# Mutating a nanobody against a DUF551 domain-containing protein

The target is a DUF551 domain-containing protein from Gammaproteobacteria.

Target sequence: MWHSAETPPKGSIHLWTRDVITVTNHGNVYLLAYMHGENSGTWQRPEEFEPGEQVELWTEHPDKQKPKG

Starting nanobody, numbered sequentially rather than by an antibody scheme: DVQLVESGGGLVQAGGSLRLSCAASGFTETSFLDYWGRQAPGKGREWVSGIITSSGSTAYASSVKGRFTISRDNAKNTLYLQMNNLKPEDTALYYCAKLFVTGGLELYWGQGTQVTVSS

Predicted structure:
């Protein structure tokens, strides 16, 4: 269930993937997408990222985590 | 109220071992992800290890892989970090975190426990 940032979510070239739960090397957690390119791609990079902060790992967001009141 | 309390830190010589605990209370739901982070004095935070609560799947930062082991005791609602072969570079405030994904990402942090590794 854990995935390396180097094995990103599958998706179509030149489109953003689904959002996934990411953990950065700084211990921050974000809901981010990946954009595939022809040879490489990139993780979405929020403005809040610090210098040197990168996505390290990701996992699938569970689709249905709404508590019943 | 929700609370995360770390314990087990201390002063240890290089090559030694420590076991950290993170006791959780007040949470009404199960977290999605439990993890340990650390922050050395004057430096940024660093992710250390995590466990996905539903599957027990674990991951480690490369700097600690093979030396640290994360585990959970579901009955005690406690997260552990067994740290072996400690190095001076492991000196940091260690804190646990719980991530909940109901209604969005909700992240809770403990206050931390100090680990100091002397040469």
């Amino acid at each position: 269930m854990w995935h390396s940032a180097e094995t990103p979510p599958k998706g179509s070239i030149h489109l953003w993937t689904r959002d996934v739960i990411t953990v950065t090397n700084h211990g921050n957690v974000y809901l981010l997408a990946y954009m595939h390119g022809e040879n490489s791609g990139t993780w979405q990079r929020p403005e809040e990222f610090e210098p040197g902060e990168q996505v390290e790992l990701w996992t699938e967001h569970p689709d249905k985590q709404k508590p019943k009141g | 109220d929700v609370q995360l309390v770390e314990s087990g830190g201390g002063l240890v010589q290089a090559g030694g071992s420590l076991r950290l605990s993170c006791a959780a209370s007040g949470f009404t739901e199960t977290s999605f992800l439990d993890y340990w982070g650390r922050q050395a004095p004057g430096k940024g935070r660093e992710w250390v290890s995590g466990i996905i609560t539903s599957s027990g799947s674990t991951a480690y930062a490369s700097s600690v892989k093979g030396r640290f082991t994360i585990s959970r005791d579901n009955a005690k609602n406690t997260l552990y970090l067994q740290m072996n072969n400690l190095k001076p570079e492991d000196t940091a405030l260690y804190y646990c975190a719980k991530l909940f994904v109901t209604g969005g990402l909700e992240l809770y942090w403990g206050q931390g426990t100090q680990v100091t590794v002397s040469s």

All structures and effects on binding described here are computed predictions, not laboratory measurements.

## Round 1: Ile51→Val

The first mutation shortens Ile51, a residue in the binder's CDR2 that only grazes target Trp2. Binding is expected to stay level with the starting design, which remains the template, the best design so far and the basis for the next variant.

Valine is just as marginal to Trp2, which probably explains why the missing carbon matters little. Elsewhere, binder Leu99 loses contact with target Ile21.

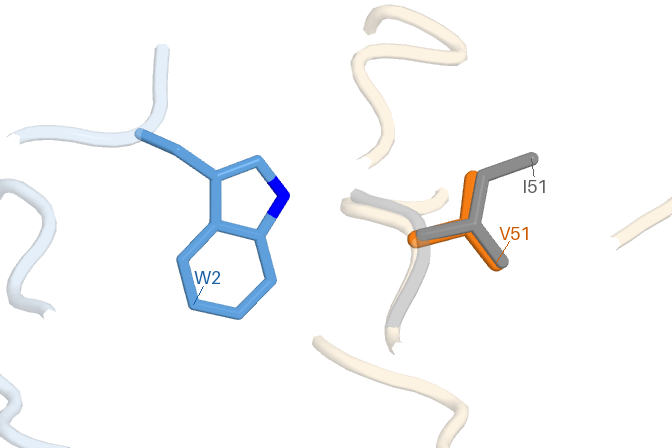
Ile51→Val beside target Trp2, with the old side chain in gray, the new one in orange and the target in blue. In every panel, a dashed line is a polar contact in that particular model; some don't hold up in repeat predictions, and the text doesn't count them.

## Round 2: Val101→Lys

Val101 in CDR3 rests against target His61 and Pro62. With lysine in its place, predicted affinity is compromised, and valine is kept.

The lysine cannot be placed with confidence, so no specific contact explains the loss. A long, charged side chain may be a poor substitute for a compact hydrophobic one against these rings.

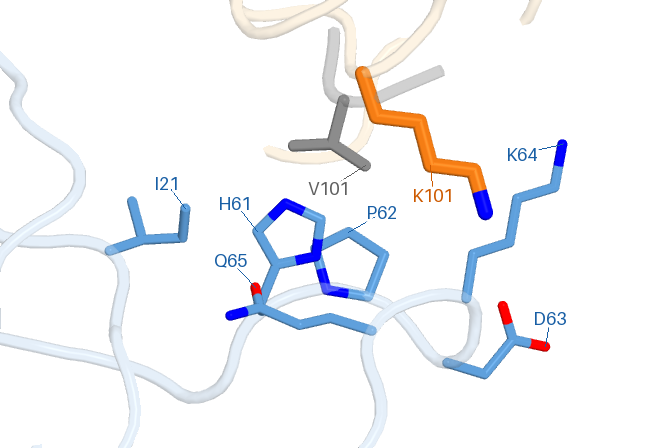
Val101→Lys with target Ile21 and the stretch from His61 to Gln65.

## Round 3: Ile52→Leu and Ser57→Asp

In CDR2, Ile52 lies against target Met1, Trp2 and Thr59, while Ser57 hydrogen-bonds to Trp2 through its backbone. The two mutations together are predicted to benefit binding, and the variant becomes the template.

Leu52 keeps the same partners. Asp57 retains the backbone bond, packs against Trp2 and adds a hydrogen bond from its side chain to the Trp2 backbone. This plausibly outweighs the contacts lost between binder Trp47 and target Gly27 and between binder Leu99 and target Ile21, although neither mutation can be credited alone.

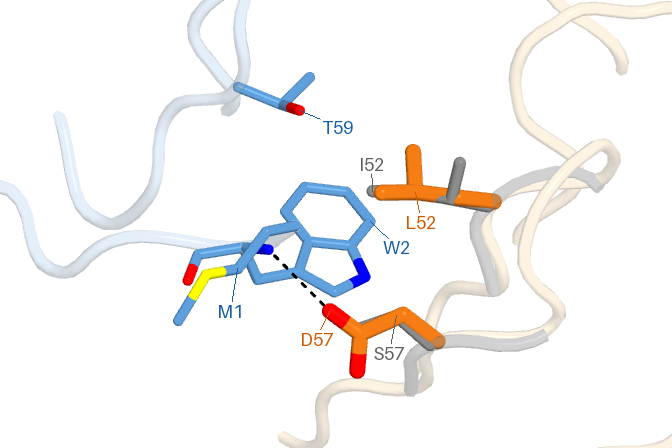
Ile52→Leu and Ser57→Asp with target Met1, Trp2 and Thr59.

## Round 4: Gly50→Leu and Leu52→Met

Gly50 in CDR2 scarcely reaches target Trp2, whereas Leu52 contacts Met1, Trp2 and Thr59. The double variant is modelled to perform worse than the template and is set aside.

Leu50 now meets Trp2, and binder Trp47 engages target Glu56. However, Met52 loses Thr59, and binder Asp57 loses its hydrogen bonds and packing with Trp2. The two longer side chains may together displace the loop from the target's N-terminus.

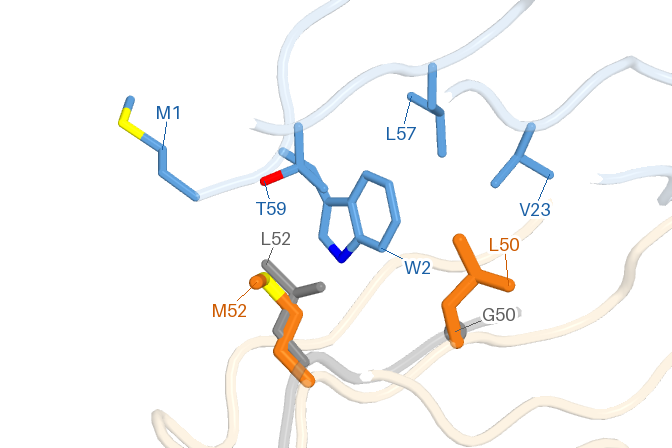
Gly50→Leu and Leu52→Met among target Met1, Trp2, Val23, Leu57 and Thr59.

## Round 5: Leu52→Ile and Ala59→Tyr

Binder Leu52, against target Met1, Trp2 and Thr59, reverts to isoleucine, and Ala59, a CDR2 residue touching Trp2, becomes tyrosine. Predicted binding worsens, so the template stands.

Ile52 has the same partners as leucine, and Tyr59 adds target Leu57 to its Trp2 contact. These contacts do not explain the decline, which could come from either mutation.

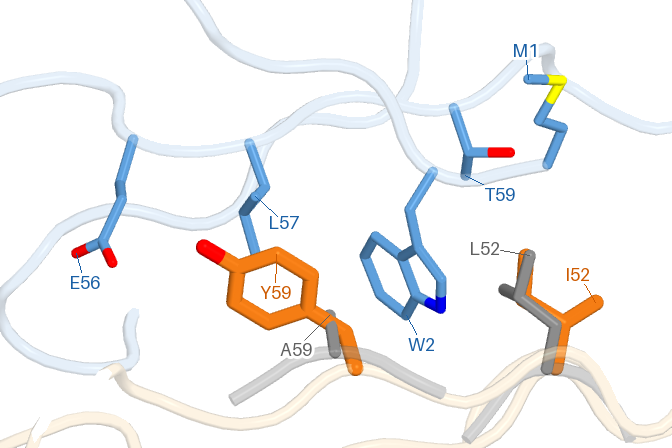
Leu52→Ile and Ala59→Tyr with target Met1, Trp2, Glu56, Leu57 and Thr59.

## Round 6: Asp57→Phe and Leu105→Glu

Binder Asp57 is hydrogen-bonded to target Trp2, and Leu105 in CDR3 covers target Ile21, Val29, Tyr30 and Leu31. With both replaced, the binder is predicted to bind far more weakly than the template, and neither mutation is kept.

Glu105 gives up the hydrophobic patch and hydrogen-bonds to target His61. Phe57 keeps only the backbone bond to Trp2 and leans on target Met1. Both changes plausibly contribute, and a new salt bridge from binder Arg45 to target Glu50 does not compensate.

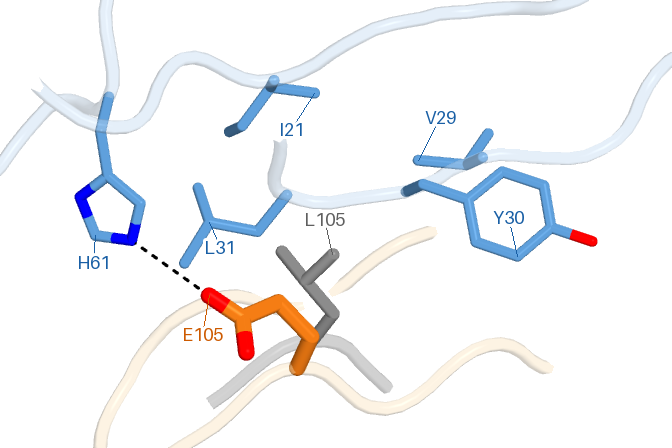
Leu105→Glu with target Ile21, Val29, Tyr30, Leu31 and His61.

## Round 7: Phe32→Tyr and Leu52→Phe

Phe32 in CDR1 sits against target Ile21, Thr59 and Pro62, and binder Leu52 against Met1, Trp2 and Thr59. Once both are enlarged, binding is expected to fall sharply relative to the template, which is retained.

Tyr32 hydrogen-bonds to the backbone of target Glu60 but loses Thr59, while Phe52 keeps the partners of leucine. Because both positions border Thr59, crowding is a possible cause, though their effects cannot be separated here.

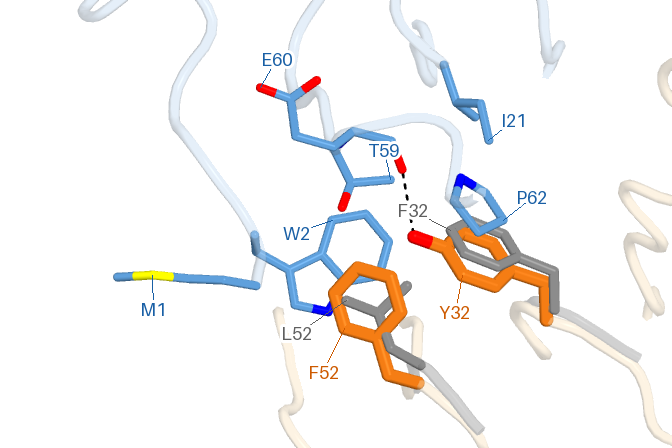
Phe32→Tyr and Leu52→Phe with target Met1, Trp2, Ile21, Thr59, Glu60 and Pro62.

## Round 8: Phe32→Ser

This mutation removes the binder's aromatic ring from its place against target Ile21, Thr59 and Pro62. Predicted affinity is severely compromised, and Phe32 stays.

Serine makes only a glancing contact with Pro62. As it is the sole mutation, the result suggests that covering this largely nonpolar surface is a major part of the interface.

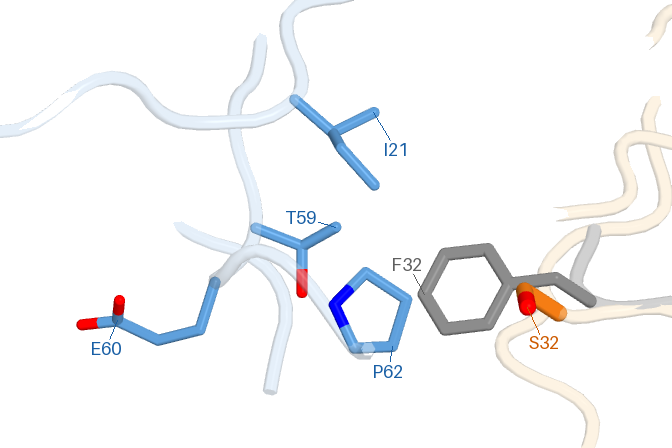
Phe32→Ser facing target Ile21, Thr59, Glu60 and Pro62.

## Round 9: Ala59→Val

Binder Ala59, which touches target Trp2, gains two methyl groups. The change is computed to harm binding and is not carried forward.

Val59 reaches target Leu57 as well as Trp2, and binder Trp47 gains packing and a hydrogen bond with target Glu56. Added contacts thus need not mean a better design. The branched side chain may be too bulky for a close approach.

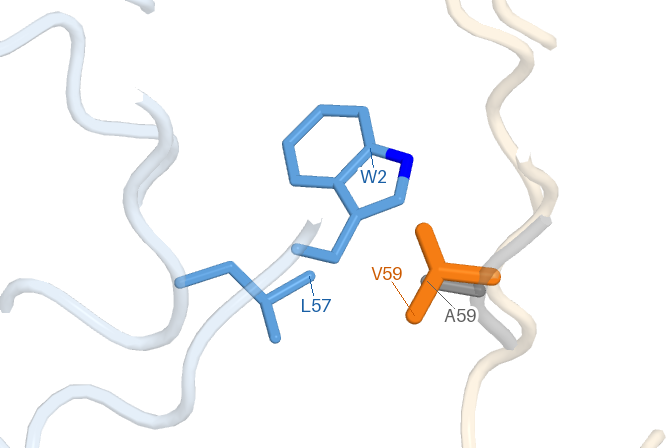
Ala59→Val beside target Trp2 and Leu57.

## Round 10: Phe32→His

Histidine puts a smaller, more polar ring where binder Phe32 meets target Ile21, Thr59 and Pro62. The variant is predicted to perform worse than the template and is dropped.

His32 keeps Pro62 and hydrogen-bonds to the backbone of target Glu60, but loses Ile21 and Thr59. The penalty is milder than with serine, suggesting that a ring preserves some useful packing but that the polar bond cannot replace the rest.

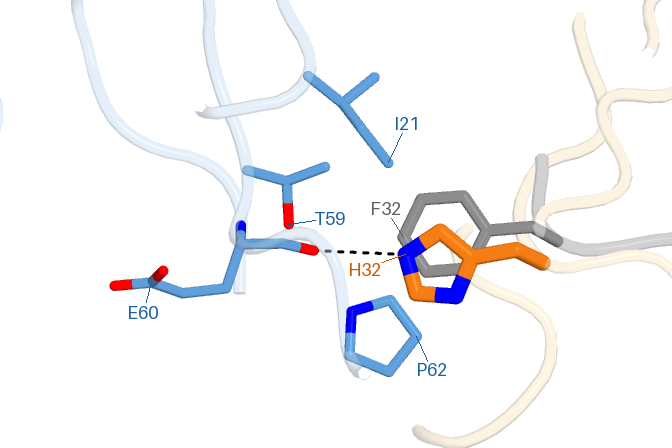
Phe32→His facing target Ile21, Thr59, Glu60 and Pro62.

## Round 11: Leu52→Trp

The largest side chain replaces binder Leu52 among target Met1, Trp2 and Thr59. Modelled binding worsens greatly, and leucine is retained.

Trp52 still touches Trp2 and Thr59 but loses Met1, and binder Asp57 loses its whole hold on Trp2. The indole probably does not fit without pushing CDR2 away. Gains at binder Arg45 and Trp47 do not offset this.

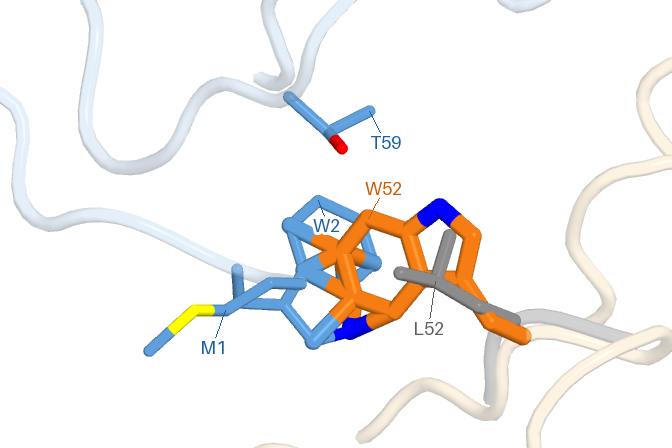
Leu52→Trp among target Met1, Trp2 and Thr59.

## Round 12: Asp57→Ile

Binder Asp57 packs against target Trp2 and hydrogen-bonds to it through both backbone and side chain. The isoleucine variant is predicted to bind more weakly than the template, so aspartate stays.

Ile57 preserves the packing and the backbone bond, but its side chain cannot accept a hydrogen bond. This points to the bond between the carboxylate and the Trp2 backbone as the likely advantage of aspartate.

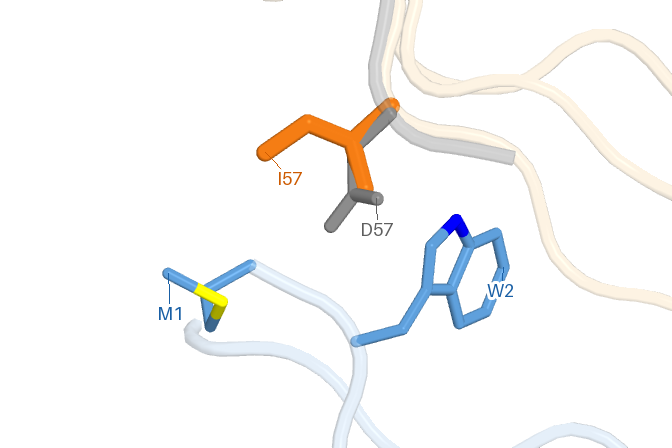
Asp57→Ile next to target Met1 and Trp2.

## Round 13: Thr58→Asp and Ala59→Trp

Of these CDR2 neighbours, Thr58 only brushes target Trp2, while Ala59 rests on it. With both mutated, binding is expected to decrease, and the template is unchanged.

Asp58 remains peripheral, whereas Trp59 spreads over target Trp2, Ser4 and Leu57. The result is consistent with a preference for a small residue at binder position 59, although the added charge at 58 may also matter.

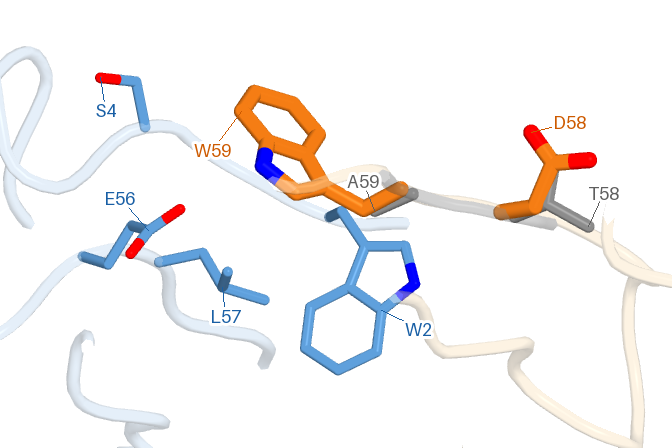
Thr58→Asp and Ala59→Trp with target Trp2, Ser4, Glu56 and Leu57.

## Round 14: Gly50→Val

Binder Gly50, lacking a side chain, makes almost no contact with target Trp2. Valine here is predicted to be beneficial and joins Leu52 and Asp57 in the template.

Val50 packs against Trp2, and binder Trp47 gains a hydrogen bond to target Glu56, although binder Tyr35 loses contact with target Val29. Valine probably fills a gap beside the target's indole. Unlike the Leu50 and Met52 pair in round 4, it leaves the Asp57 contacts intact.

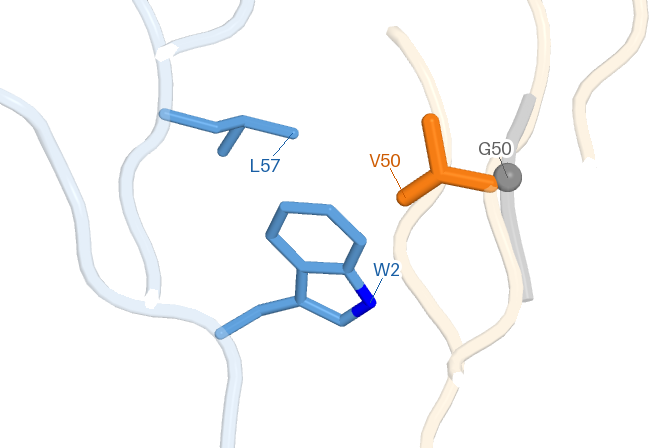
Gly50→Val near target Trp2 and Leu57.

## Round 15: Leu33→Ala and Asp57→Trp

Leu33 in CDR1 and Asp57 in CDR2 both lie against target Trp2, and the aspartate also hydrogen-bonds to it. The double variant is modelled to perform far worse than the new template and is discarded.

Ala33 still touches Trp2, though with less surface to offer. Trp57 contacts target Met1 and Trp2 and keeps the backbone bond, but the side-chain bond is gone. Thinner packing and the missing bond may both contribute.

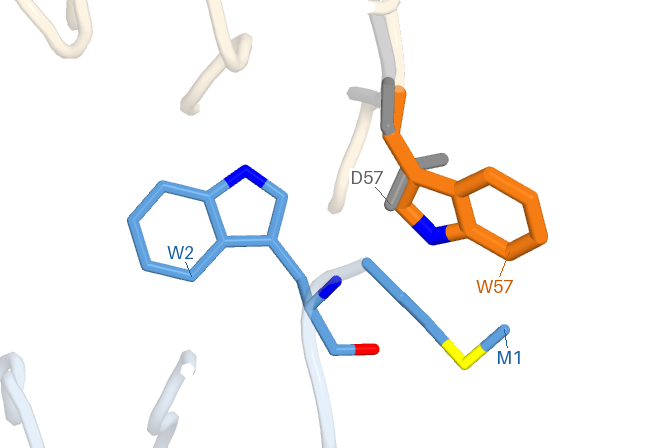
Asp57→Trp next to target Met1 and Trp2.

## Round 16: Ala59→Tyr

Tyrosine again replaces binder Ala59 against target Trp2, now as a single mutation. Predicted binding worsens, and alanine is kept.

Tyr59 adds contact with target Leu57, but the main-chain hydrogen bond between binder Trp47 and target Asn25 disappears. Together with the valine and tryptophan variants, this suggests that bulk at position 59 disturbs how the neighbouring surfaces meet.

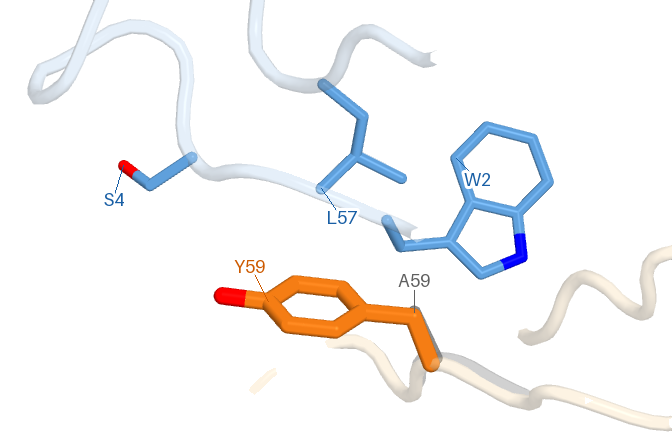
Ala59→Tyr with target Trp2, Ser4 and Leu57.

## Round 17: Tyr35→Gln

Tyr35 in CDR1 hydrogen-bonds to the backbone of target Gly27. With glutamine there, the binder is predicted to bind more strongly than the template, and it takes over that role.

Gln35 keeps the bond and also packs against Gly27, as does the binder's framework residue Trp109. A slimmer, flexible side chain may let this part of the target sit closer. The gain comes even though binder Trp47 loses its contact with target Val23 and its bond to Glu56, and binder Val101 loses target His61.

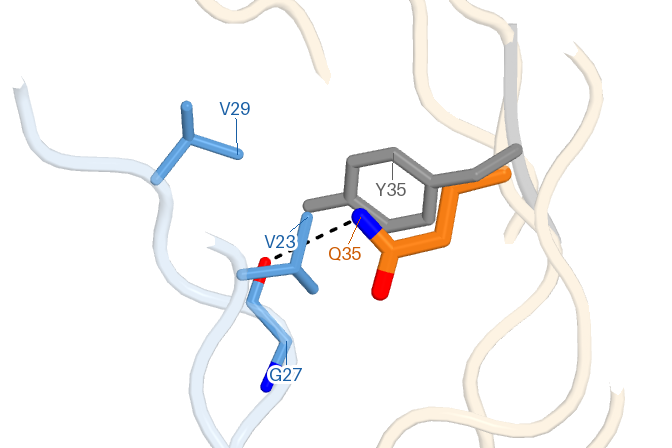
Tyr35→Gln with target Val23, Gly27 and Val29.

## Round 18: Ile51→Leu and Thr58→Tyr

Ile51 and Thr58 in CDR2 both lie at the fringe of target Trp2. Once they are replaced, binding is expected to decrease relative to the template, so neither mutation is adopted.

The new side chains are equally peripheral, and binder Asp57 gains contact with target Met1. The contacts offer no explanation for the loss.

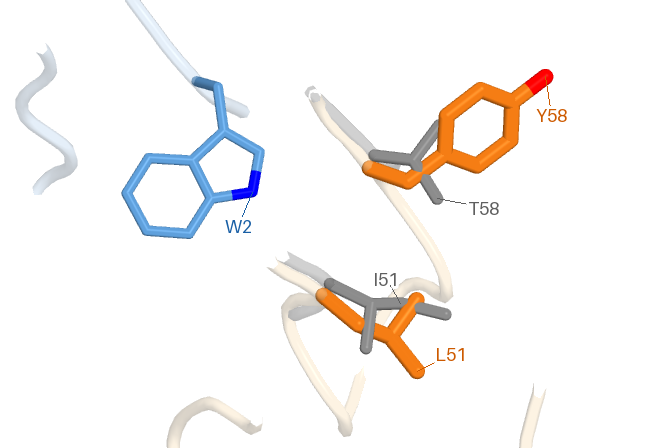
Ile51→Leu and Thr58→Tyr near target Trp2.

## The final design

The best design is the template from round 17, carrying Tyr35→Gln, Gly50→Val, Ile52→Leu and Ser57→Asp. It is predicted to bind far better than the starting nanobody, and its interface is modelled with confidence.

Final sequence: DVQLVESGGGLVQAGGSLRLSCAASGFTETSFLDQWGRQAPGKGREWVSVILTSSGDTAYASSVKGRFTISRDNAKNTLYLQMNNLKPEDTALYYCAKLFVTGGLELYWGQGTQVTVSS

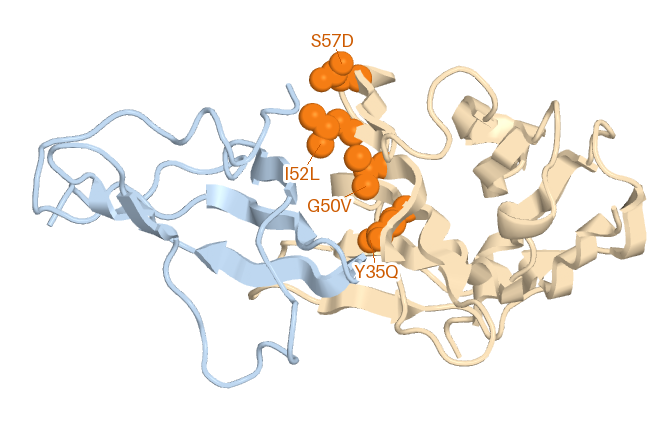
The final complex, with the target in pale blue, the binder in pale orange and the side chains that differ from the start as orange spheres.

## What this target wants from a binder

The predictions favor a closely fitted enclosure of target Trp2, formed by binder Leu33, Val50, Leu52, Asp57 and Ala59. Size appears decisive: valine is preferred to glycine at 50, a medium aliphatic residue suits 52, and alanine fares better than every larger residue tried at 59. Position 57 favors aspartate, probably because its side chain can hydrogen-bond to the Trp2 backbone.

A second region favors hydrophobic cover. Binder Phe32 lies on target Ile21, Thr59 and Pro62, binder Val101 on Pro62, and binder Leu105 on Ile21, Tyr30 and Leu31. Along target Asn25 to Asn28, the modelled interface is more polar. Glutamine is preferred to tyrosine at binder position 35, and framework Arg45 and Trp47, neither of them mutated, supply further hydrogen bonds.

The predictions disfavor small or polar residues at binder position 32, large aromatics at 52, hydrophobic replacements at 57 and added bulk at 59. Charge at 101 or 105 also looks unfavorable, although the former has no reliable structure and the latter appears only in a double mutant. Mutations at the peripheral positions 51 and 58 bring no predicted gain. Throughout, extra contacts are a poor guide on their own, and the favored designs add them while preserving both the hydrogen bonds to target Trp2 and the hydrophobic cover from binder Phe32 and Leu105.